# Tuning a minibinder against an antibiotic biosynthesis monooxygenase

The target, an antibiotic biosynthesis monooxygenase from Actinomycetota (possibly one domain of it): MSEQGGPLFLVVTIKPRPDKRAEAEAQLQSMRRHTLEEPGCVFMHLVQPEDDPDNWVMLEMFRSRAAWNEHMRQPYNTEGNKILEDLLREPSDLRFLTEK

The starting binder, 94 residues long: SSVDEFLEILKEAAEMLKEAQEKEEVTLTAYKKDDEAVVKVSAKGGGAMRMIYADIELSEEALEDIKSALNGLGGIEAYFDENNNLVIEPRRRR

Predicted structure:
């Protein structure tokens, strides 16, 4: 019924190619900077698991699913994902979480 | 239901597909893997991502119903590929 629930959290697993890590990080941080200017984005943190140096995680929170849908429409996101394809070993995995 | 929720997710994604038609070809692929529903987004020459919905359980019957519902929308074509993944793309002109 209502498509606007409470806050939407994401855990995104990102798998940079070993020889493209610097480029992947730069691209991801560029996309993150633009996203943080969206009124619907609460936070984004690009982090690396302490026990898994080959993969990264983007921790994300949006005010609602509608806010995330609007984020997905942004050109810097669509263009950035095309650039990332050549920088990652495989597609990123996005998992959606809702607050308990 | 979970199936109705997944259908709404796919309808929203299909509307974004129609918007992308003018700029580039985008294909969505929906399938079940490890008891999770997955939507993979692929762009011509570009990056794919997989959206994973752990709380949505899909049967083959549910995917068939979803395919039928999506084909009822304007501008969208939905069909199963050789691996039984549900492919969703903008309807092509003949």

The site combines a target strand, D93 to F96, the loop leading into it, and a helical surface that includes W68, M72, R73 and K82. The binder's third strand, M49 to Y53, pairs with the target strand, while its first helix lies against target N69 and R73.

All structures here are computed, and each change in binding reflects how a structure prediction model rates the interface, with nothing measured. Every trial makes substitutions in the parent, the best binder so far.

## The charged contacts and binder loops

Trial 1: What do E12D, E19Q, R50Q and Y53F do together?

Result: Predicted affinity is much lower, and the parent stays. In the parent, binder E12 and E19 form salt bridges with target R73, binder R50 pairs with target E90 and D93, and binder Y53 rests on target F96. The variant cannot be placed reliably. Neutralizing two charged partners is a plausible cause, though no substitution is isolated.

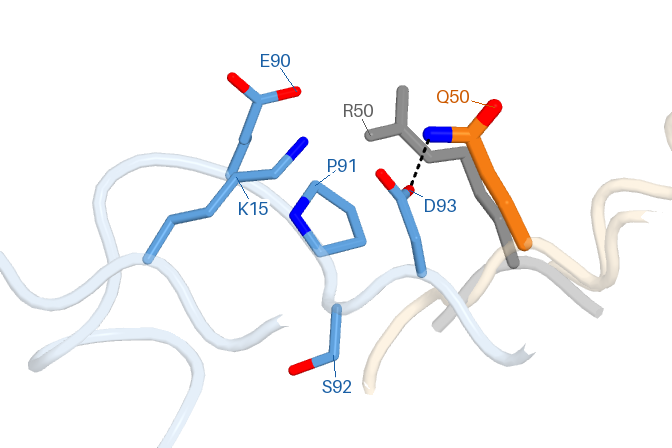
Binder R50Q, with the old side chain gray, the new one orange, and target K15, E90, P91, S92 and D93 blue. In every panel, a dashed line is a polar contact in that particular model; a bond that most other predictions lack is treated as absent in the text.

Trial 2: How does the binder fare with E19R, G47A, R50Q and I52S?

Result: A large predicted loss, with no dependable binding geometry. E19R replaces target R73's acidic partner with a like charge, and I52S shrinks a side chain that lies against target D93 and R95. Either could hurt, as could losing binder R50's charge or restricting binder G47, whose backbone hydrogen-bonds to target E85.

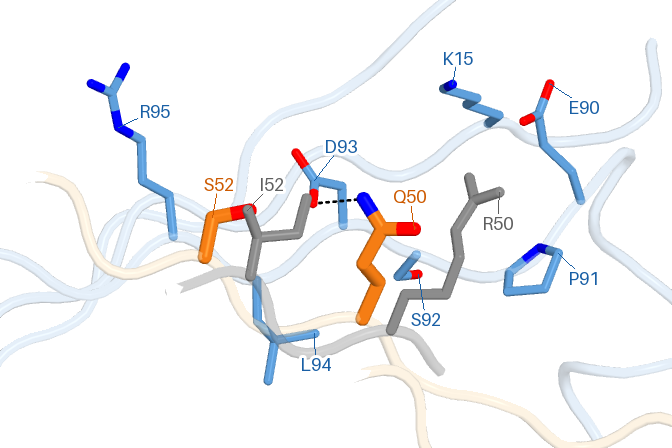
R50Q and I52S beside target K15 and E90 through R95.

Trial 3: What happens with the loop substitutions E24R and G45L?

Result: Predicted affinity falls sharply, and the binder's placement becomes uncertain. Binder E24 forms a salt bridge with target K82, which arginine would probably repel. Binder G45 only grazes target E85, but leucine might restrict the loop's shape.

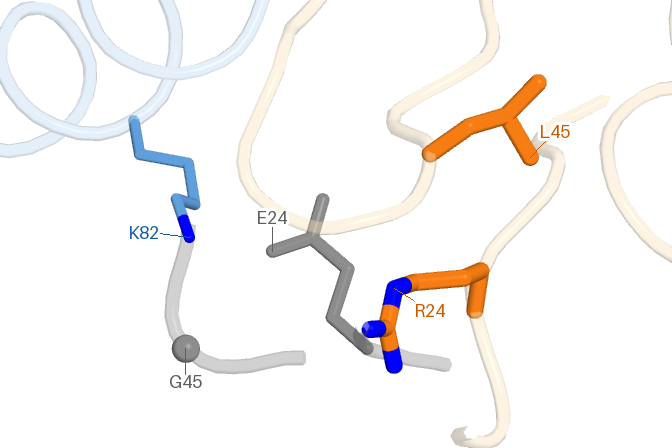
E24R and G45L, overlaid on the parent's pose, with target K82.

## The binder's strands and their surroundings

Trial 4: What comes of K40Y and L70M?

Result: A predicted gain, and both substitutions enter the parent. Binder position 40, on the second strand, only brushes target P91 as either lysine or tyrosine, and position 70, on the second helix, has no lasting target contact. Elsewhere, binder I9 settles against target R65, while binder G46 loses its backbone hydrogen bond to target E85. The effect may be indirect.

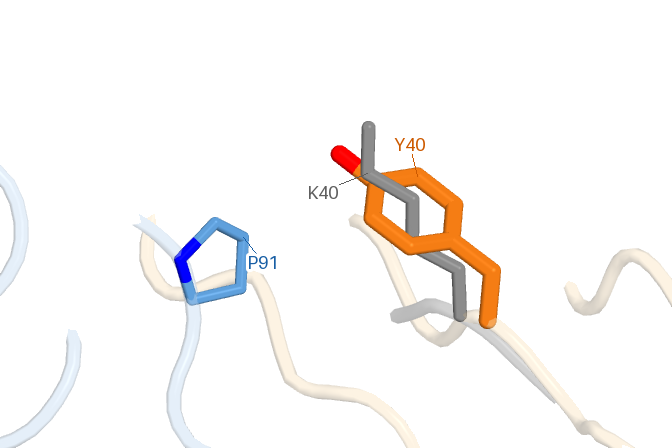
K40Y next to target P91.

Trial 5: How do E36W and I52S affect the strands?

Result: Predicted affinity is far lower. Binder W36 lies against target R95 in place of a salt bridge. Binder S52 retains the backbone hydrogen bonds to target L94 and F96 and still meets R95, but loses isoleucine's contact with D93. Binder M16 also leaves target N69. Strand pairing alone is apparently not enough.

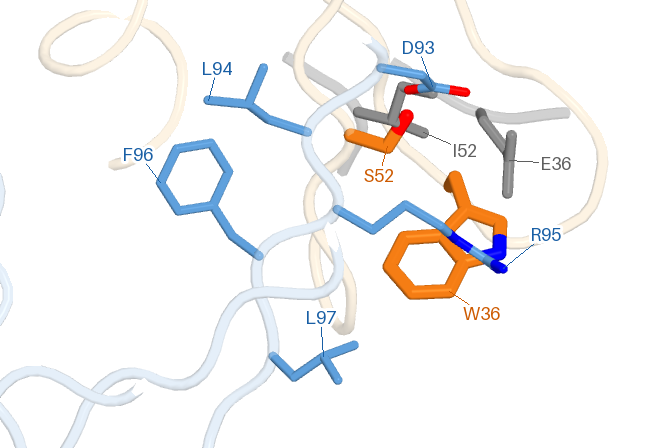
I52S and E36W along target D93 through L97.

Trial 6: What about G47L with M49W?

Result: The predicted loss is large, and no reliable complex emerges. Binder M49 sits against target M72 and L94, close to where binder G47 hydrogen-bonds to target E85. Both substitutions add bulk, which may crowd this junction of helix and strand.

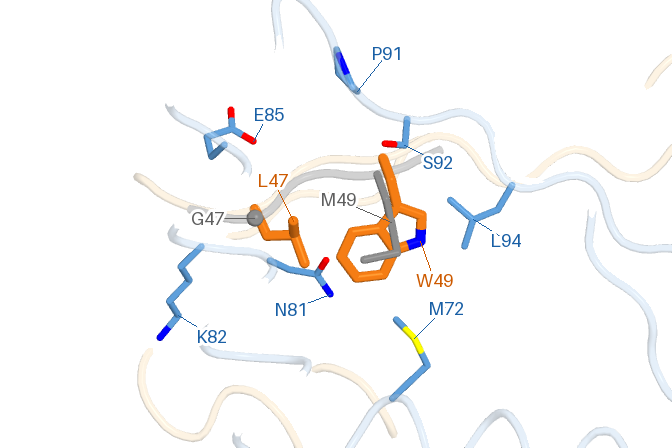
M49W and G47L with target residues including M72, E85 and L94.

Trial 7: Where do M16K and E36S lead?

Result: To much lower predicted affinity and an unresolved binding mode. Binder M16, on the first helix, nestles against target N69 and R73, so lysine would bring positive charge beside an arginine. E36S also removes the acid that pairs with target R95, and the two effects cannot be separated.

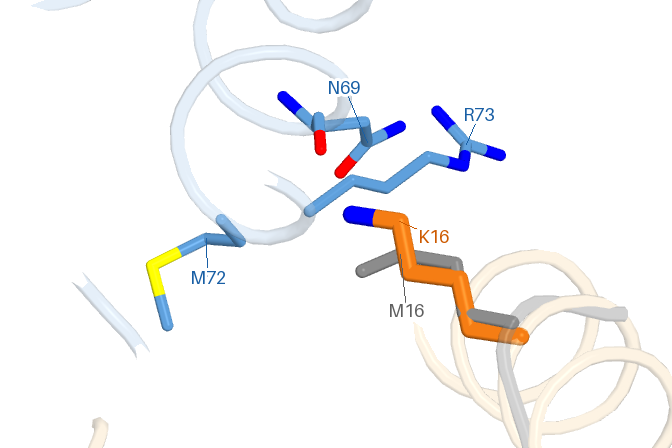
M16K, superimposed on the parent's pose, with target N69, M72 and R73.

Trial 8: What if E36S is paired with E24N?

Result: Predicted affinity is lower. Binder N24 keeps a hydrogen bond to target K82 where glutamate makes a salt bridge, and binder S36 loses touch with target R95. Giving up one or both charge pairs probably accounts for the drop.

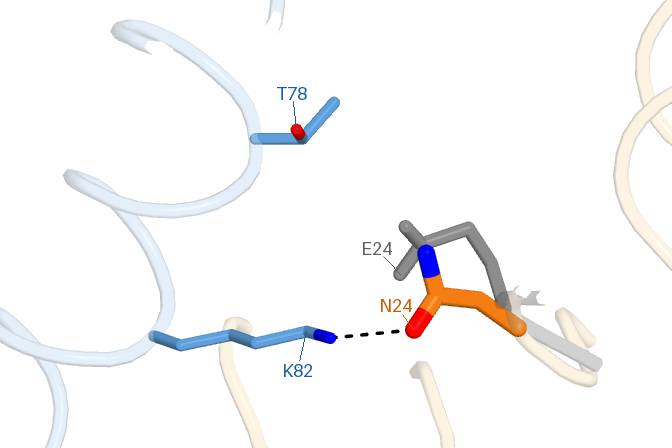
E24N near target T78 and K82.

Trial 9: How do M51I and D55F play out?

Result: A steep predicted loss, leaving no trustworthy pose. Binder M51 contacts target W68 and F96, and branched isoleucine may fit those rings less well than flexible methionine. Binder D55 has no consistent target partner in this parent, but a phenylalanine in its loop could also contribute.

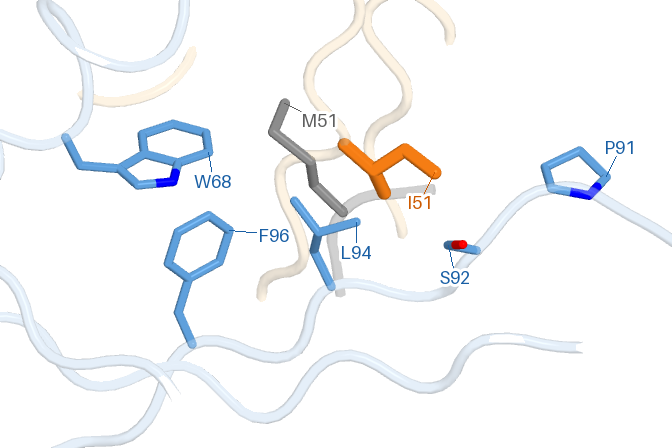
M51I, laid onto the parent's pose, with target residues including W68, L94 and F96.

Trial 10: What is the effect of M49L and I52Y?

Result: Predicted affinity drops a long way, and the docking is uncertain. Leucine may lack methionine's reach toward target M72 and L94, while tyrosine may be too large for isoleucine's place against target D93 and R95.

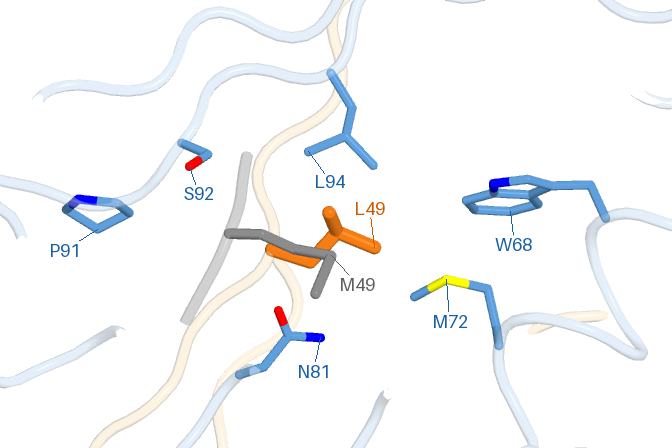
M49L, overlaid on the parent's pose, with target residues including W68, M72 and L94.

## The interface rim

Trial 11: What follows from V3T and A54P?

Result: Predicted affinity is higher, and both substitutions carry forward. Binder A54, just past the third strand, hardly reaches target R95, whereas proline rests on both R95 and F96. Its ring may add surface and steady the loop. Binder Y40 also closes onto target P91, although binder E12 loses a hydrogen bond to target N69. Binder position 3 stays off the interface, making proline the likelier, but unproven, contributor.

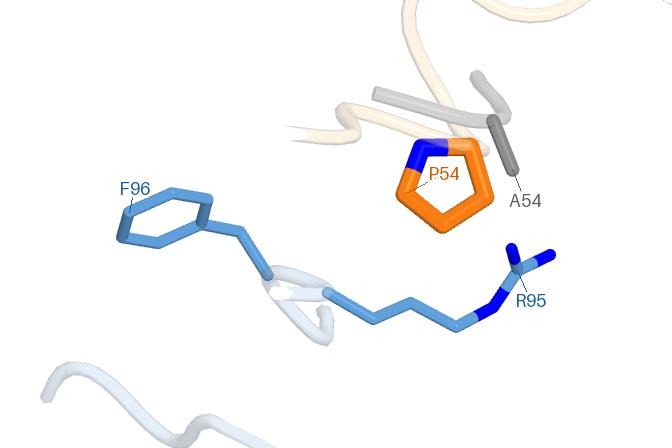
A54P beside target R95 and F96.

Trial 12: How does the design respond to K18L, S42E, S59P and R92K?

Result: With a predicted gain, making this the parent. None of these binder positions holds a target contact before or after, and binder P54 slips off target F96. The contacts do not explain the improvement.

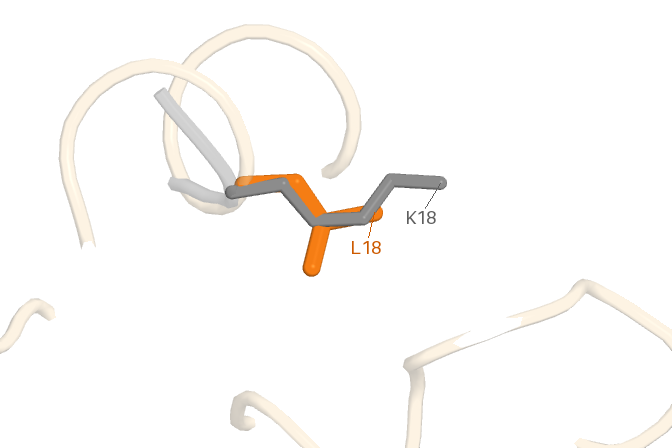
K18L, with no target residue near enough to draw.

Trial 13: What do the reversions L18K, Y40K, P54A and K92R do?

Result: They bring a large predicted loss, and the binder has no well-defined position. In the parent, Y40 leans on target P91 and P54 on target R95, while L18 and K92 are off the interface. Removing the two rings is the simplest explanation, though all four substitutions are confounded.

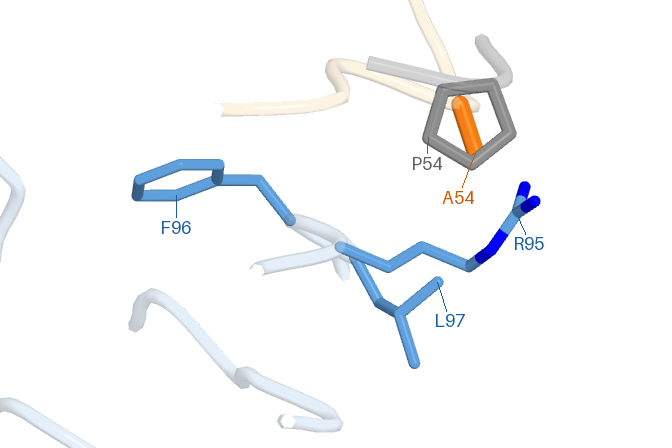
P54A with target R95, F96 and L97.

## The first helix and other contact points

Trial 14: What happens when M16N accompanies R50Q?

Result: Predicted affinity goes down. Binder N16 only skims target R73 and lacks methionine's contact with N69. Binder Q50 preserves the backbone pairing with target S92 and L94, but trades salt bridges to E90 and D93 for a hydrogen bond to D93, and no longer bonds to P91's backbone. Lost packing and lost charge could both matter.

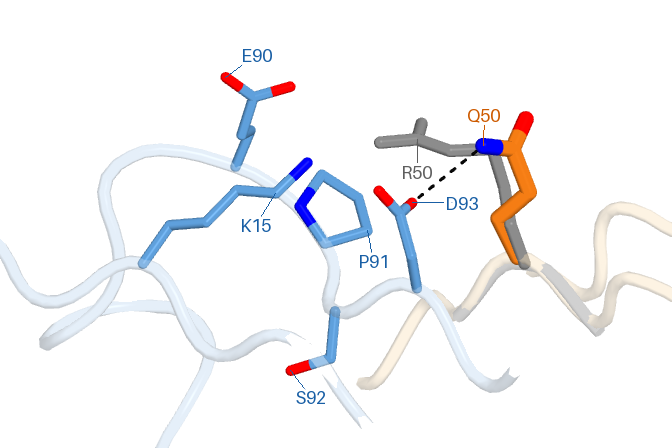
R50Q among target K15 and E90 through D93.

Trial 15: How does a variant with E12D and E36M compare?

Result: Predicted affinity is essentially unchanged, so the parent is kept. Binder D12 hydrogen-bonds to target N69, as E12 does in this parent. Binder M36 scarcely meets target R95, and binder P54 loses its packing there. The E36 salt bridge thus looks dispensable here, suggesting that the accompanying substitutions matter more in trials 5, 7 and 8.

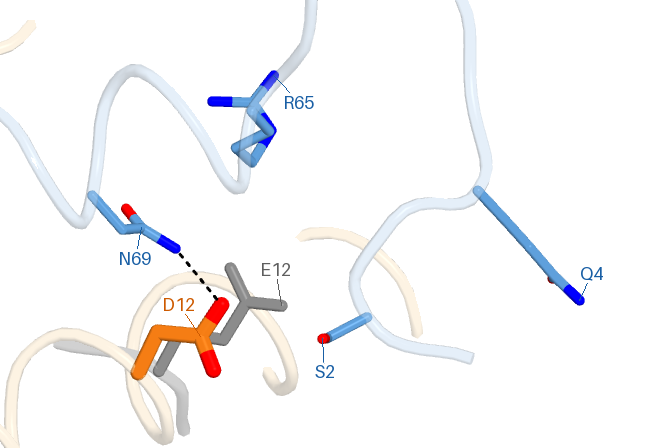
E12D with target S2, Q4, R65 and N69.

Trial 16: What do I9F and G45A bring?

Result: A large predicted loss. Binder F9 lies against target W68, whereas isoleucine meets R65, and binder A45 only brushes target K82, as glycine does. Binder M16 loses target N69, binder E24 its salt bridge to target K82, and binder P54 its packing on target R95. Such scattered losses suggest that added bulk shifts the whole binder.

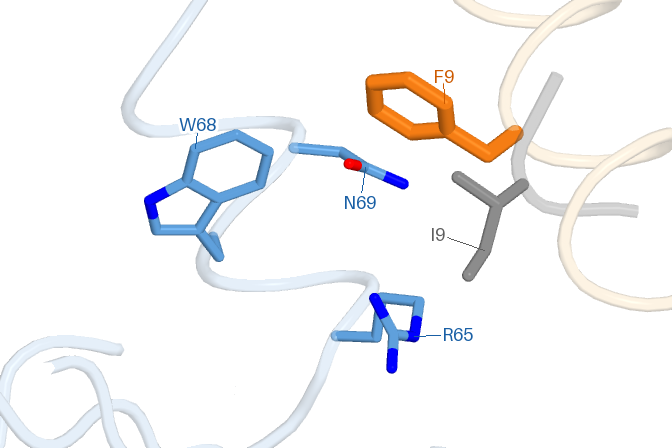
I9F near target R65, W68 and N69.

## The whole interface

The best design comes from trial 12 and carries V3T, K18L, K40Y, S42E, A54P, S59P, L70M and R92K. Its interface is confidently modelled, and its predicted affinity is far higher than the starting binder's.

Its sequence: SSTDEFLEILKEAAEMLLEAQEKEEVTLTAYKKDDEAVVYVEAKGGGAMRMIYPDIELPEEALEDIKSAMNGLGGIEAYFDENNNLVIEPRKRR

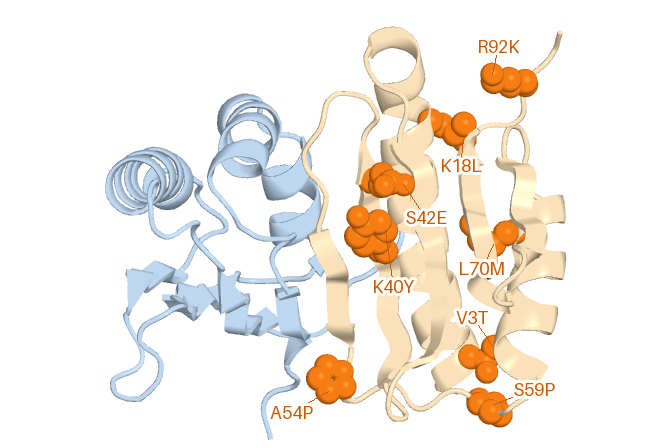
The final complex, with the target pale blue, the binder pale orange, and side chains that differ from the start as orange spheres.

Because substitutions always come in groups, preferences at single positions are inferences. The predictions favor a binder strand paired with target S92, L94 and F96. Along it, they favor flexible methionines at 49 and 51 against target M72, L94, W68 and F96, arginine at 50 for target E90 and D93, and hydrophobic isoleucine at 52 against target D93 and R95.

Around that strand, they favor binder I9 and M16 against the target's helical surface, acids at 19 and 24 facing target R73 and K82, and rings at 40 and 54, tyrosine for target P91 and proline for target R95. Binder positions 12 and 36 appear more forgiving. The changes to avoid, by these predictions, are enlarging the binder's glycines at 45 and 47 or its isoleucine at 9, reshaping the side chains at 49 to 52, and putting positive charge opposite target R73 or K82.